Design review: a minibinder against a Myroides YbaK domain protein

A tyrosine standing on a helix was the most distinctive residue of this site, which also offered hydrophobic patches, several lysines and loops with exposed backbone. The target was the YbaK/aminoacyl-tRNA synthetase-associated domain-containing protein from Myroides, and the binder was a helical protein of 90 residues. All structures and outcomes here were computed by prediction, and none was measured in an assay.

Target sequence: MNHLKVKDYLKSKGFEDRFIEFKESTATVGEAAIAIGCDSDQIAKSITLYAPEEGTAILVVASGNSKIDNKAFKDTFGIKAKMLKYEDVEELVGHKVGGVCPFKVKGSTKIYFDESLKKHQVLYPAGGSANTVVKLKQEELLDLCDFVDWVSVTK

Starting binder: DEEDEELARLFMEIREAFEDGNIEAVFEKLRIFFEKYEKYSGEDDDYYDELEKLTEKLREAYDEGDYESFRKIAIKLLNLLYKYFFYNTI

Co-folded model of the target and the binder:
């Protein structure tokens, strides 16, 4: 159901044709890359972490092969990086694990784009479910999301 | 790496089996997970021990029909699995 809200959003912005539903799973970086036929680093994964305010999350969109740099994250956000528990992802962000994306997230979640994405002209975020993907140019992804700022918090 | 991706796929399959209410599939996929993890790591560790303990408690709760405990243990199990494979899921 959440992927239908993402698809409808993309349709409203003229990007319905970029929403791709697969028969197979795209829930992992590797599965998505195989299904799409792209470099795994072109997967724009959504890393979800606790924010300082209780009941809120930080969503960092980053390249598929990247991982949070704990020191850089702390230097940037002023708090220790602490990823969301499995049970908190849908509640705080509005997407289930395996389909987390920066589209149609809950309003309390703050979206950031990591510099790791700048390597790629074409990126593939999830479409809100474990078998949906969205094909976007980097500039299109930025235009479609209400993000706070760019950050450099991965290695 | 490909081994980490395989274990991440098993995590997602275990989650799906829980959502489908296919408890036999949950235990079968957990068994496969343990076999692959042990082979990959080469020895038991604290993570493996905790995961095994939770799996045993999950089976006990299921066999006893204690669905409240079963649900709580399943959440703990999924949290533990997710924490390990966080960067391989999107």
């Amino acid at each position: 159901m959440n992927h239908l809200k993402v698809k409808d959003y993309l349709k409203s912005k003229g990007f319905e044709d970029r929403f791709i539903e697969f028969k197979e799973s795209t829930a992992t970086v590797g599965e998505a890359a195989i299904a799409i036929g792209c470099d795994s680093d072109q997967i724009a994964k959504s890393i979800t972490l606790y924010a300082p305010e209780e009941g809120t999350a930080i969503l960092v969109v980053a390249s598929g092969n990247s991982k949070i740099d704990n020191k850089a994250f702390k230097d940037t956000f002023g708090i220790k990086a602490k990823m969301l528990k499995y049970e908190d992802v849908e509640e705080l962000v509005g997407h289930k694990v395996g389909g987390v994306c920066p589209f149609k997230v809950k309003g309390s979640t703050k979206i950031y784009f990591d510099e790791s994405l700048k390597k790629h002209q074409v990126l593939y975020p999830a479409g809100g479910s474990a078998n949906t993907v969205v094909k976007l140019k980097q500039e299109e992804l930025l235009d479609l999301c209400d993000f706070v700022d760019w950050v450099s918090v991965t290695k | 790496d490909e081994e980490d991706e395989e274990l991440a796929r098993l995590f997602m399959e275990i989650r799906e089996a829980f959502e489908d209410g296919n408890i036999e599939a949950v235990f079968e996929k957990l068994r496969i997970f343990f076999e692959k993890y042990e082979k990959y790591s080469g020895e038991d560790d604290d993570y493996y021990d905790e995961l095994e303990k939770l799996t045993e408690k999950l089976r006990e709760a299921y066999d006893e029909g204690d669905y409240e405990s079963f649900r709580k243990i399943a959440i703990k199990l999924l949290n533990l699995l997710y924490k390990y494979f966080f960067y391989n899921t999107i």

In the starting model, binder helices 1 and 4 surrounded that tyrosine, target Y86, with F11, R15, L78 and Y82. Helix 1 also reached target T28 and K96, while the binder's C-terminal tail lay against the loops around target A27 and G98. Each round changed the best design so far, called the template, and was judged against it.

1. Y47F with N88E appeared inconsequential for predicted binding, and the template was kept. Binder position 47, on helix 3, had no stable contact with the target as either residue. Position 88, on helix 4, made a main-chain hydrogen bond to the backbone of target V29, which glutamate preserved, probably because that bond does not involve the side chain. Binder R15 lost its hydrogen bond to target Y86, while binder N79 and Y82 gained some packing.

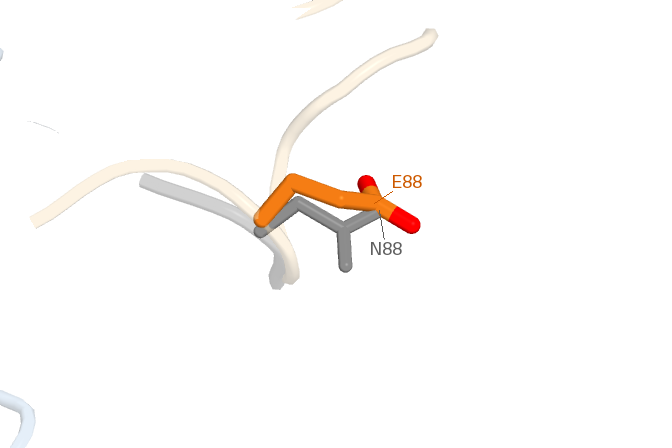
N88E is shown with the old side chain in gray and the new one in orange; target residues, blue in the close-ups, are too distant to appear here. Only one of the repeated predictions is pictured each time, with dashes for its possible hydrogen bonds; the discussion ignores those that don't recur across predictions.

2. The predicted binding verdict on F86L was a severe worsening, and the change was dropped. Binder F86, on helix 4, had rested against target I47 and M83. With leucine the binder could not be placed reliably, so there were no new contacts to compare. Leucine is hydrophobic too, which suggested that the size or flat shape of the ring mattered.

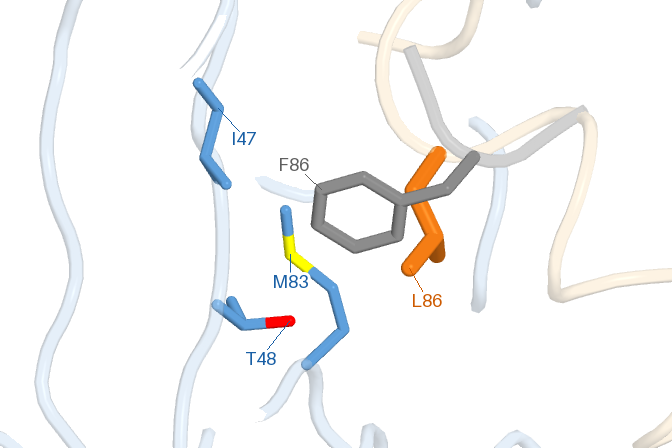
F86L is shown with target I47, T48 and M83.

3. My read on L78M with N79D was a probable loss in predicted affinity, and neither was kept. On helix 4, methionine lay against target Y86 as leucine had. Aspartate retained the hydrogen bond to the target Y86 backbone and packed against target K85 and Y86, but gave up asparagine's bonds to target E87. A carboxylate cannot donate hydrogen bonds as an amide does, and may be uncomfortable near a glutamate. Binder R15 also lost its bond to target Y86. This round could not apportion the cost between the changes.

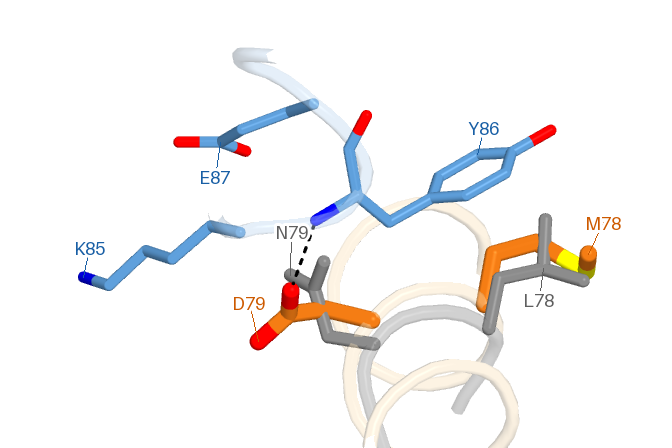
L78M and N79D are shown with target K85, Y86 and E87.

4. The modelled interface with I75L was likely better than the template's, and this design became the new template. Isoleucine, on helix 4, had touched only target E87, whereas leucine reached target Y86 as well. Binder N79 also settled against that tyrosine, although it lost a hydrogen bond to target E87, and binder I90 left target A126. Moving the side chain's branch outward by one carbon probably improved the fit around the ring.

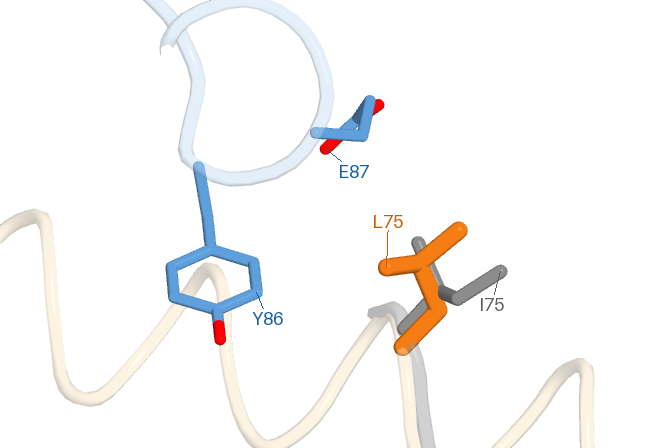
I75L is shown with target Y86 and E87.

5. N79D with Y87E appeared highly detrimental to predicted binding, and the pair was discarded. Binder Y87, on helix 4, had packed against target I47, K67 and I68 and hydrogen-bonded to the I68 backbone. Glutamate kept only the K67 contact and the main-chain bond to target K45, plausibly because a short, charged side chain covers hydrophobic surface poorly. Binder D79 again lay against target K85 and Y86, and binder R15 again lost its bond to Y86. Either change could have contributed.

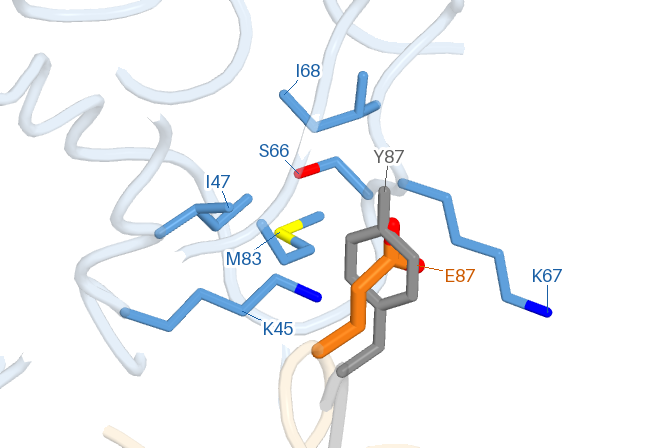
Y87E is shown with target K45, I47, K67 and I68.

6. For E19D, the verdict was that computed binding worsened greatly, so the template stood. Binder E19, on helix 1, had formed a salt bridge with target K96, while aspartate made no lasting contact. The charge was the same, but a side chain one carbon shorter apparently could not span the gap. A new salt bridge between binder R9 and target E31 did not compensate.

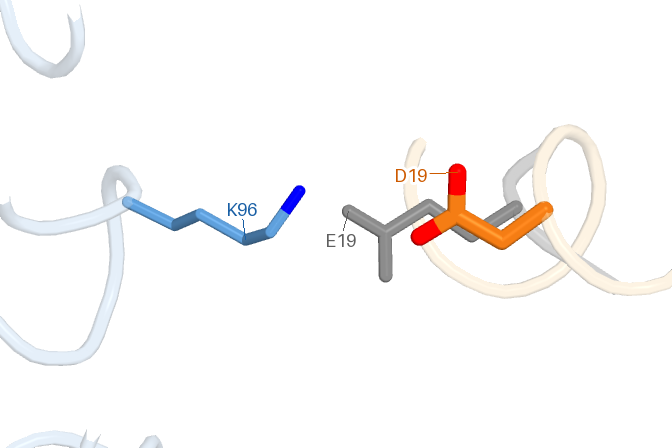
E19D is shown with target K96.

7. I read N79D alone as a probable loss in predicted affinity, and it was not kept. Aspartate preserved asparagine's contacts with target Y86 and added packing against target K85, so its own contacts did not explain the result. Binder R15 lost its hydrogen bond to Y86, although round 1 had tolerated that loss. Since round 5 fell much further from the same template, Y87E had probably carried a cost of its own.

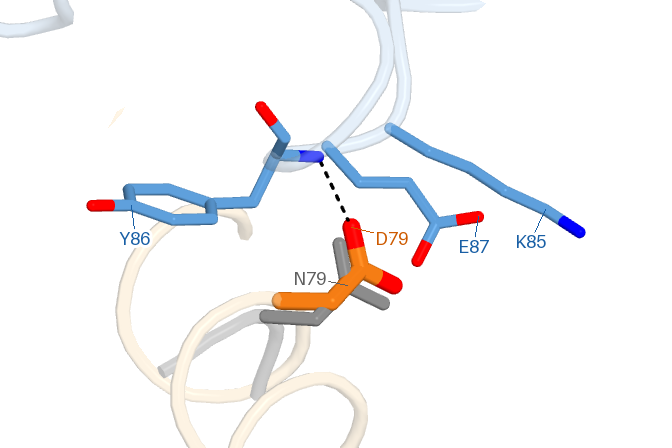
N79D is shown with target K85, Y86 and E87.

8. With F86H and N88Y, the modelled interface was likely worse than that of the template, which stayed in place. Histidine kept the contact with target M83 but not with target I47. Tyrosine at binder position 88 made the same backbone bond to target V29 and gained nothing through its ring. Small additions elsewhere, including binder Y87 against target M83, did not offset the decline, which could not be assigned to either change.

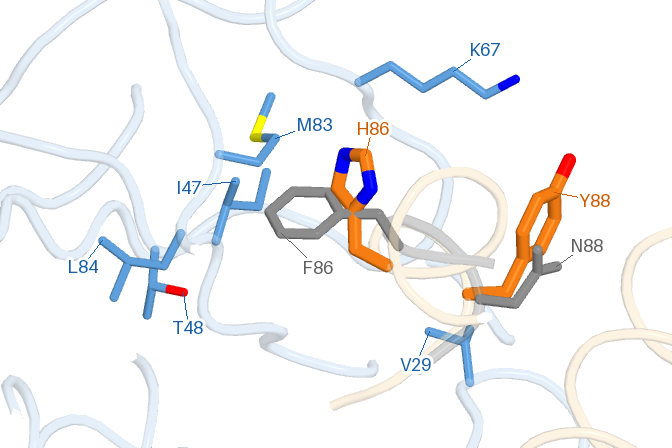
F86H and N88Y are shown with target V29, I47, K67 and M83.

9. E5Q appeared strongly detrimental to predicted binding and was rejected. Binder E5, early in helix 1, had hydrogen-bonded to target T28 and to the backbone of target G30. Glutamine still touched G30 but made neither bond. A target helix begins here, and the exposed backbone NH groups at such a start favor a negative charge, which may explain why a neutral amide of similar size served so poorly.

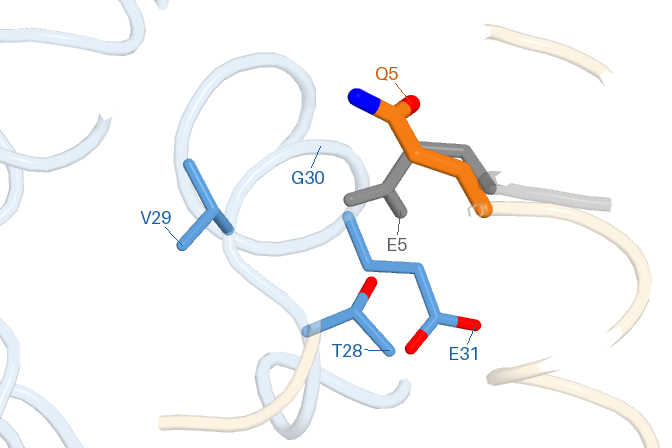
E5Q is shown with target T28, V29, G30 and E31.

10. The verdict on F86I was that predicted binding worsened, and phenylalanine stayed. Isoleucine held on to target M83 and lost target I47, while binder F11, Y87 and I90 picked up some packing. Taken with the leucine result, this suggested that a branched aliphatic side chain suited the position less well than a flat ring.

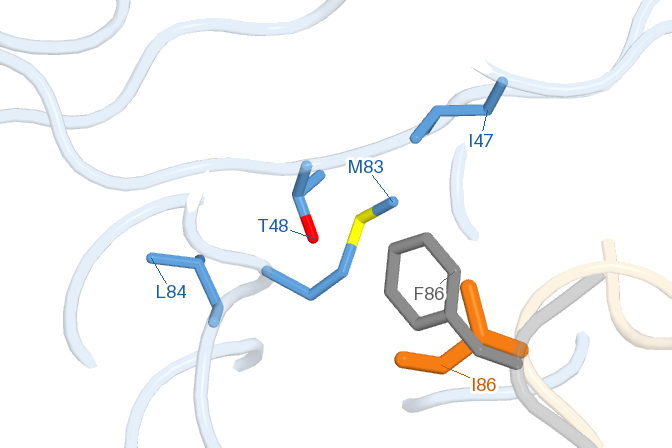
F86I is shown with target I47, T48, M83 and L84.

11. My read on A8L with T89I was a large probable loss in modelled affinity, and both were dropped. In the tail, isoleucine touched target V97 as threonine had. On helix 1, alanine had only grazed target T28, whereas leucine pressed against it, and nearby binder E5 lost all its contacts with target T28 and G30. The added bulk may have crowded out the glutamate, which would agree with round 9, but A8L was not tested alone.

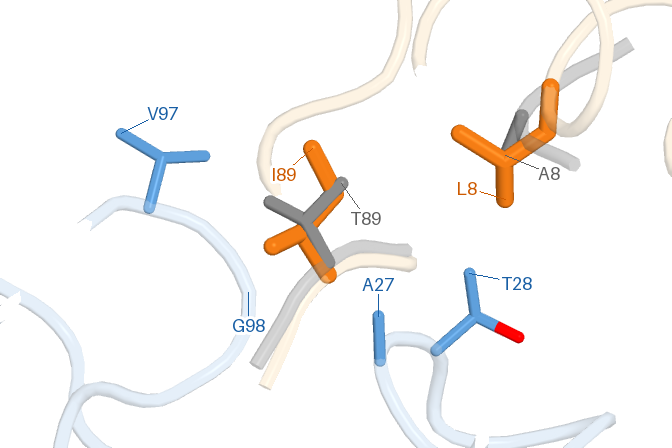
A8L and T89I are shown with target A27, T28, V97 and G98.

12. The computed interface for I90L was likely better than the template's, and the change was carried forward alongside I75L. The binder's terminal isoleucine had made backbone bonds to target A27 and G98 and packed against target A27, T28, V29 and I43. Leucine kept these, added a backbone bond to target V100, and extended its packing to target K45, G98 and A126. Binder T89 lost touch with target V97. Leucine's shape seemed to seat both the side chain and the main chain more snugly between the target loops.

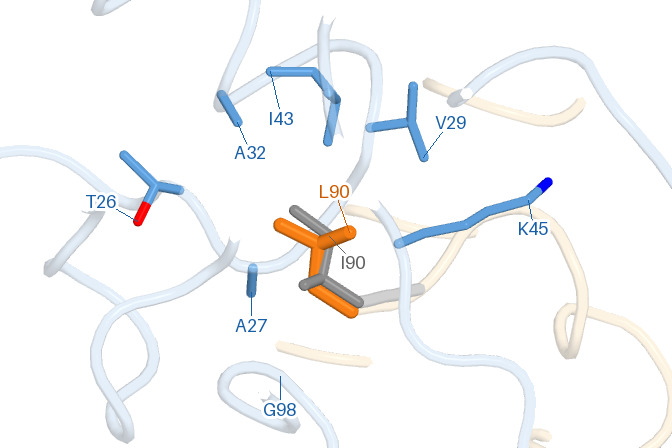
I90L is shown with target A27, V29, I43, K45 and G98.

13. R15Q with F86H appeared beneficial to predicted binding, and both entered the template. On helix 1, glutamine reproduced arginine's packing and hydrogen bond with target Y86 and its bond to the target V97 backbone, so these contacts needed no positive charge. Histidine again touched target M83 without I47. Binder E5 gained a bond to the target E31 backbone, binder F11 and T89 met target V97, and binder L90 left target T28. Neither change was isolated, but the I47 contact at position 86 was evidently dispensable in this setting.

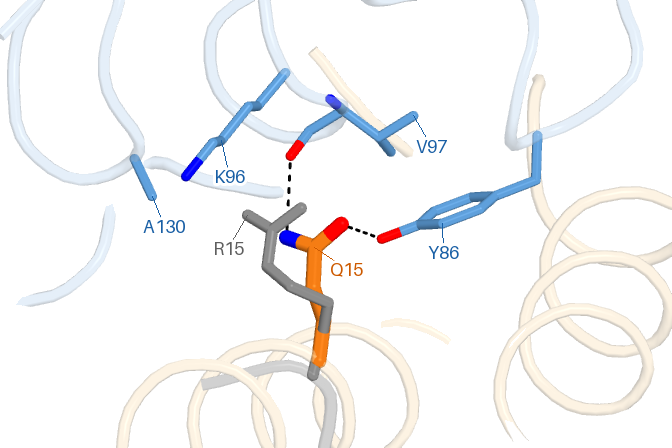
R15Q is shown with target Y86, K96, V97 and A130.

14. For L75Y with Y87W, the predicted verdict was weaker binding, and the template was unchanged. Tyrosine at binder position 75 touched target Y86 and E87, where leucine by now touched only Y86. Tryptophan at position 87 retained target K45, K67 and I68, but lost the I47 packing and the hydrogen bond to the I68 backbone. Removing the tyrosine hydroxyl was a plausible cause, though extra bulk at position 75 could also have counted.

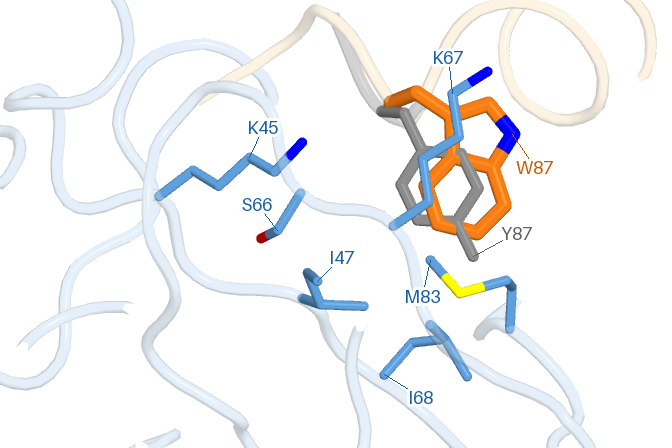
Y87W is shown with target K45, I47, K67 and I68.

15. I read F11W with Y87V as probably a steep loss in predicted affinity, and neither was adopted. Tryptophan, on helix 1, covered target Y86 and V97 as phenylalanine had. Valine kept target K45 and K67 but seemed too short to reach I47 and I68. Helix 1 gained contacts, including a salt bridge from binder D4 to target K67, but lost the bridge from E19 to target K96 and the bond from Q15 to target V97. Either change might have shifted the binder.

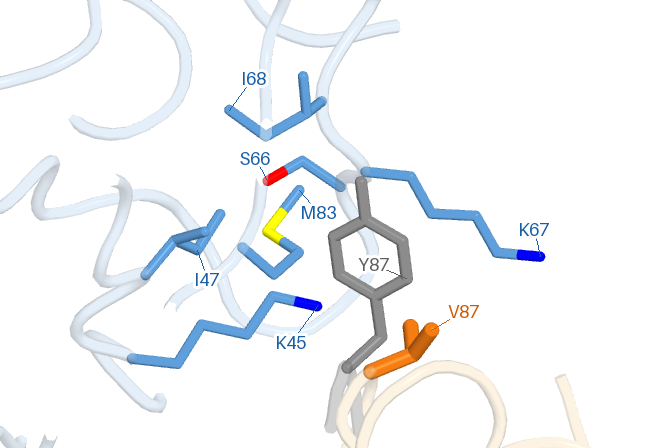
Y87V is shown with target K45, I47, K67 and I68.

16. The modelled interface with R9Q was likely equal to the template's, so arginine stayed. Binder R9, on helix 1, had leaned on target E31 without forming a salt bridge in this template. Glutamine kept that contact and added one with target T28, suggesting that the positive charge contributed little.

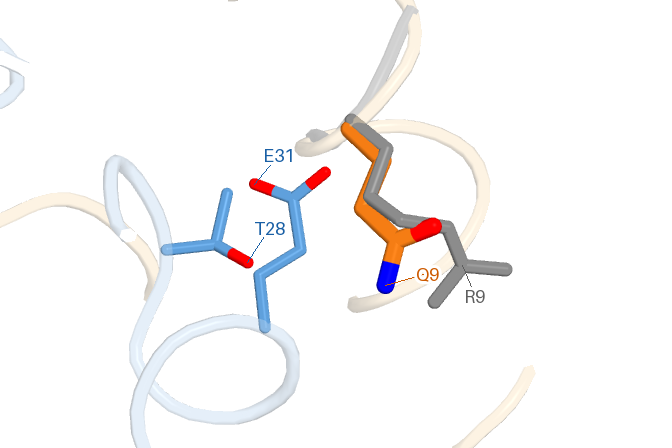
R9Q is shown with target T28 and E31.

17. N79D, on the current template, appeared inconsequential for predicted binding, and asparagine was retained. As in round 7, aspartate preserved the packing and backbone bond at target Y86 and added target K85. This time binder position 15, now glutamine, kept its hydrogen bond to Y86. The earlier penalty may therefore have depended on arginine at that position, although the templates also differed at positions 86 and 90.

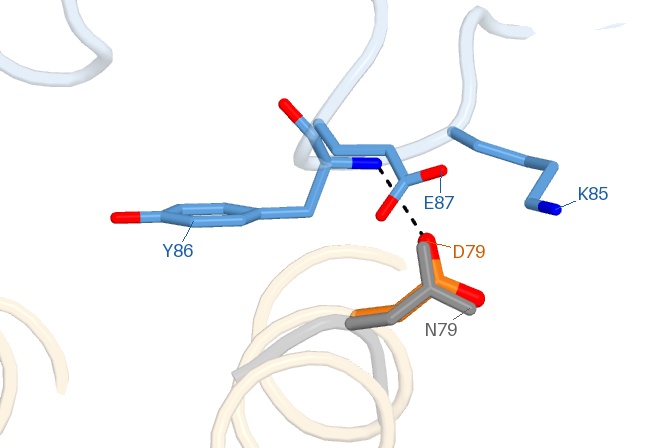
N79D is shown beside target K85, Y86 and E87.

The best design was the template from round 13, carrying R15Q, I75L, F86H and I90L. It was predicted to bind far better than the starting design, and its interface was modelled with confidence.

Final binder: DEEDEELARLFMEIQEAFEDGNIEAVFEKLRIFFEKYEKYSGEDDDYYDELEKLTEKLREAYDEGDYESFRKIALKLLNLLYKYFHYNTL

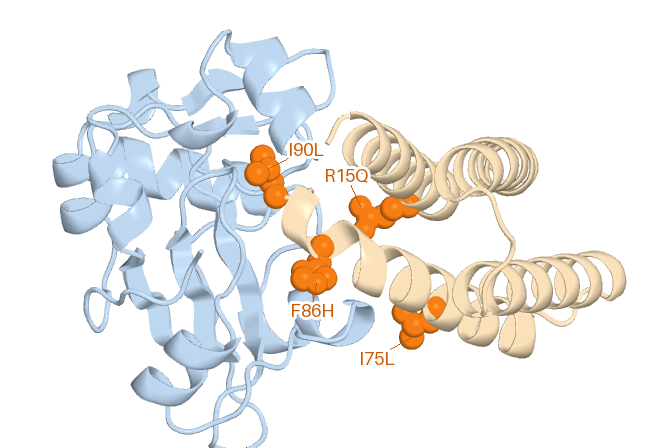
The final complex is shown with the target in pale blue, the binder in pale orange and the side chains that differ from the start as orange spheres.

Overall, the predictions favored two glutamates on binder helix 1: E5, apparently for its charge near target T28 and G30, and E19 for its reach to target K96. Around target Y86 they favored a collar of binder F11, Q15, L75, L78, N79 and Y82, combining hydrophobic packing with hydrogen bonds from amides. Toward the binder's C-terminus they preferred a flat ring at 86 against target M83, tyrosine at 87 against target I47 and I68, and leucine at 90 between the target loops. Binder positions 9, 47 and 88 tolerated some change, while aspartate at 79 depended on its surroundings. The predictions argued against neutralizing E5, shortening E19 or placing a branched aliphatic residue at 86 and, less firmly because the changes came in pairs, against replacing Y87 or enlarging A8.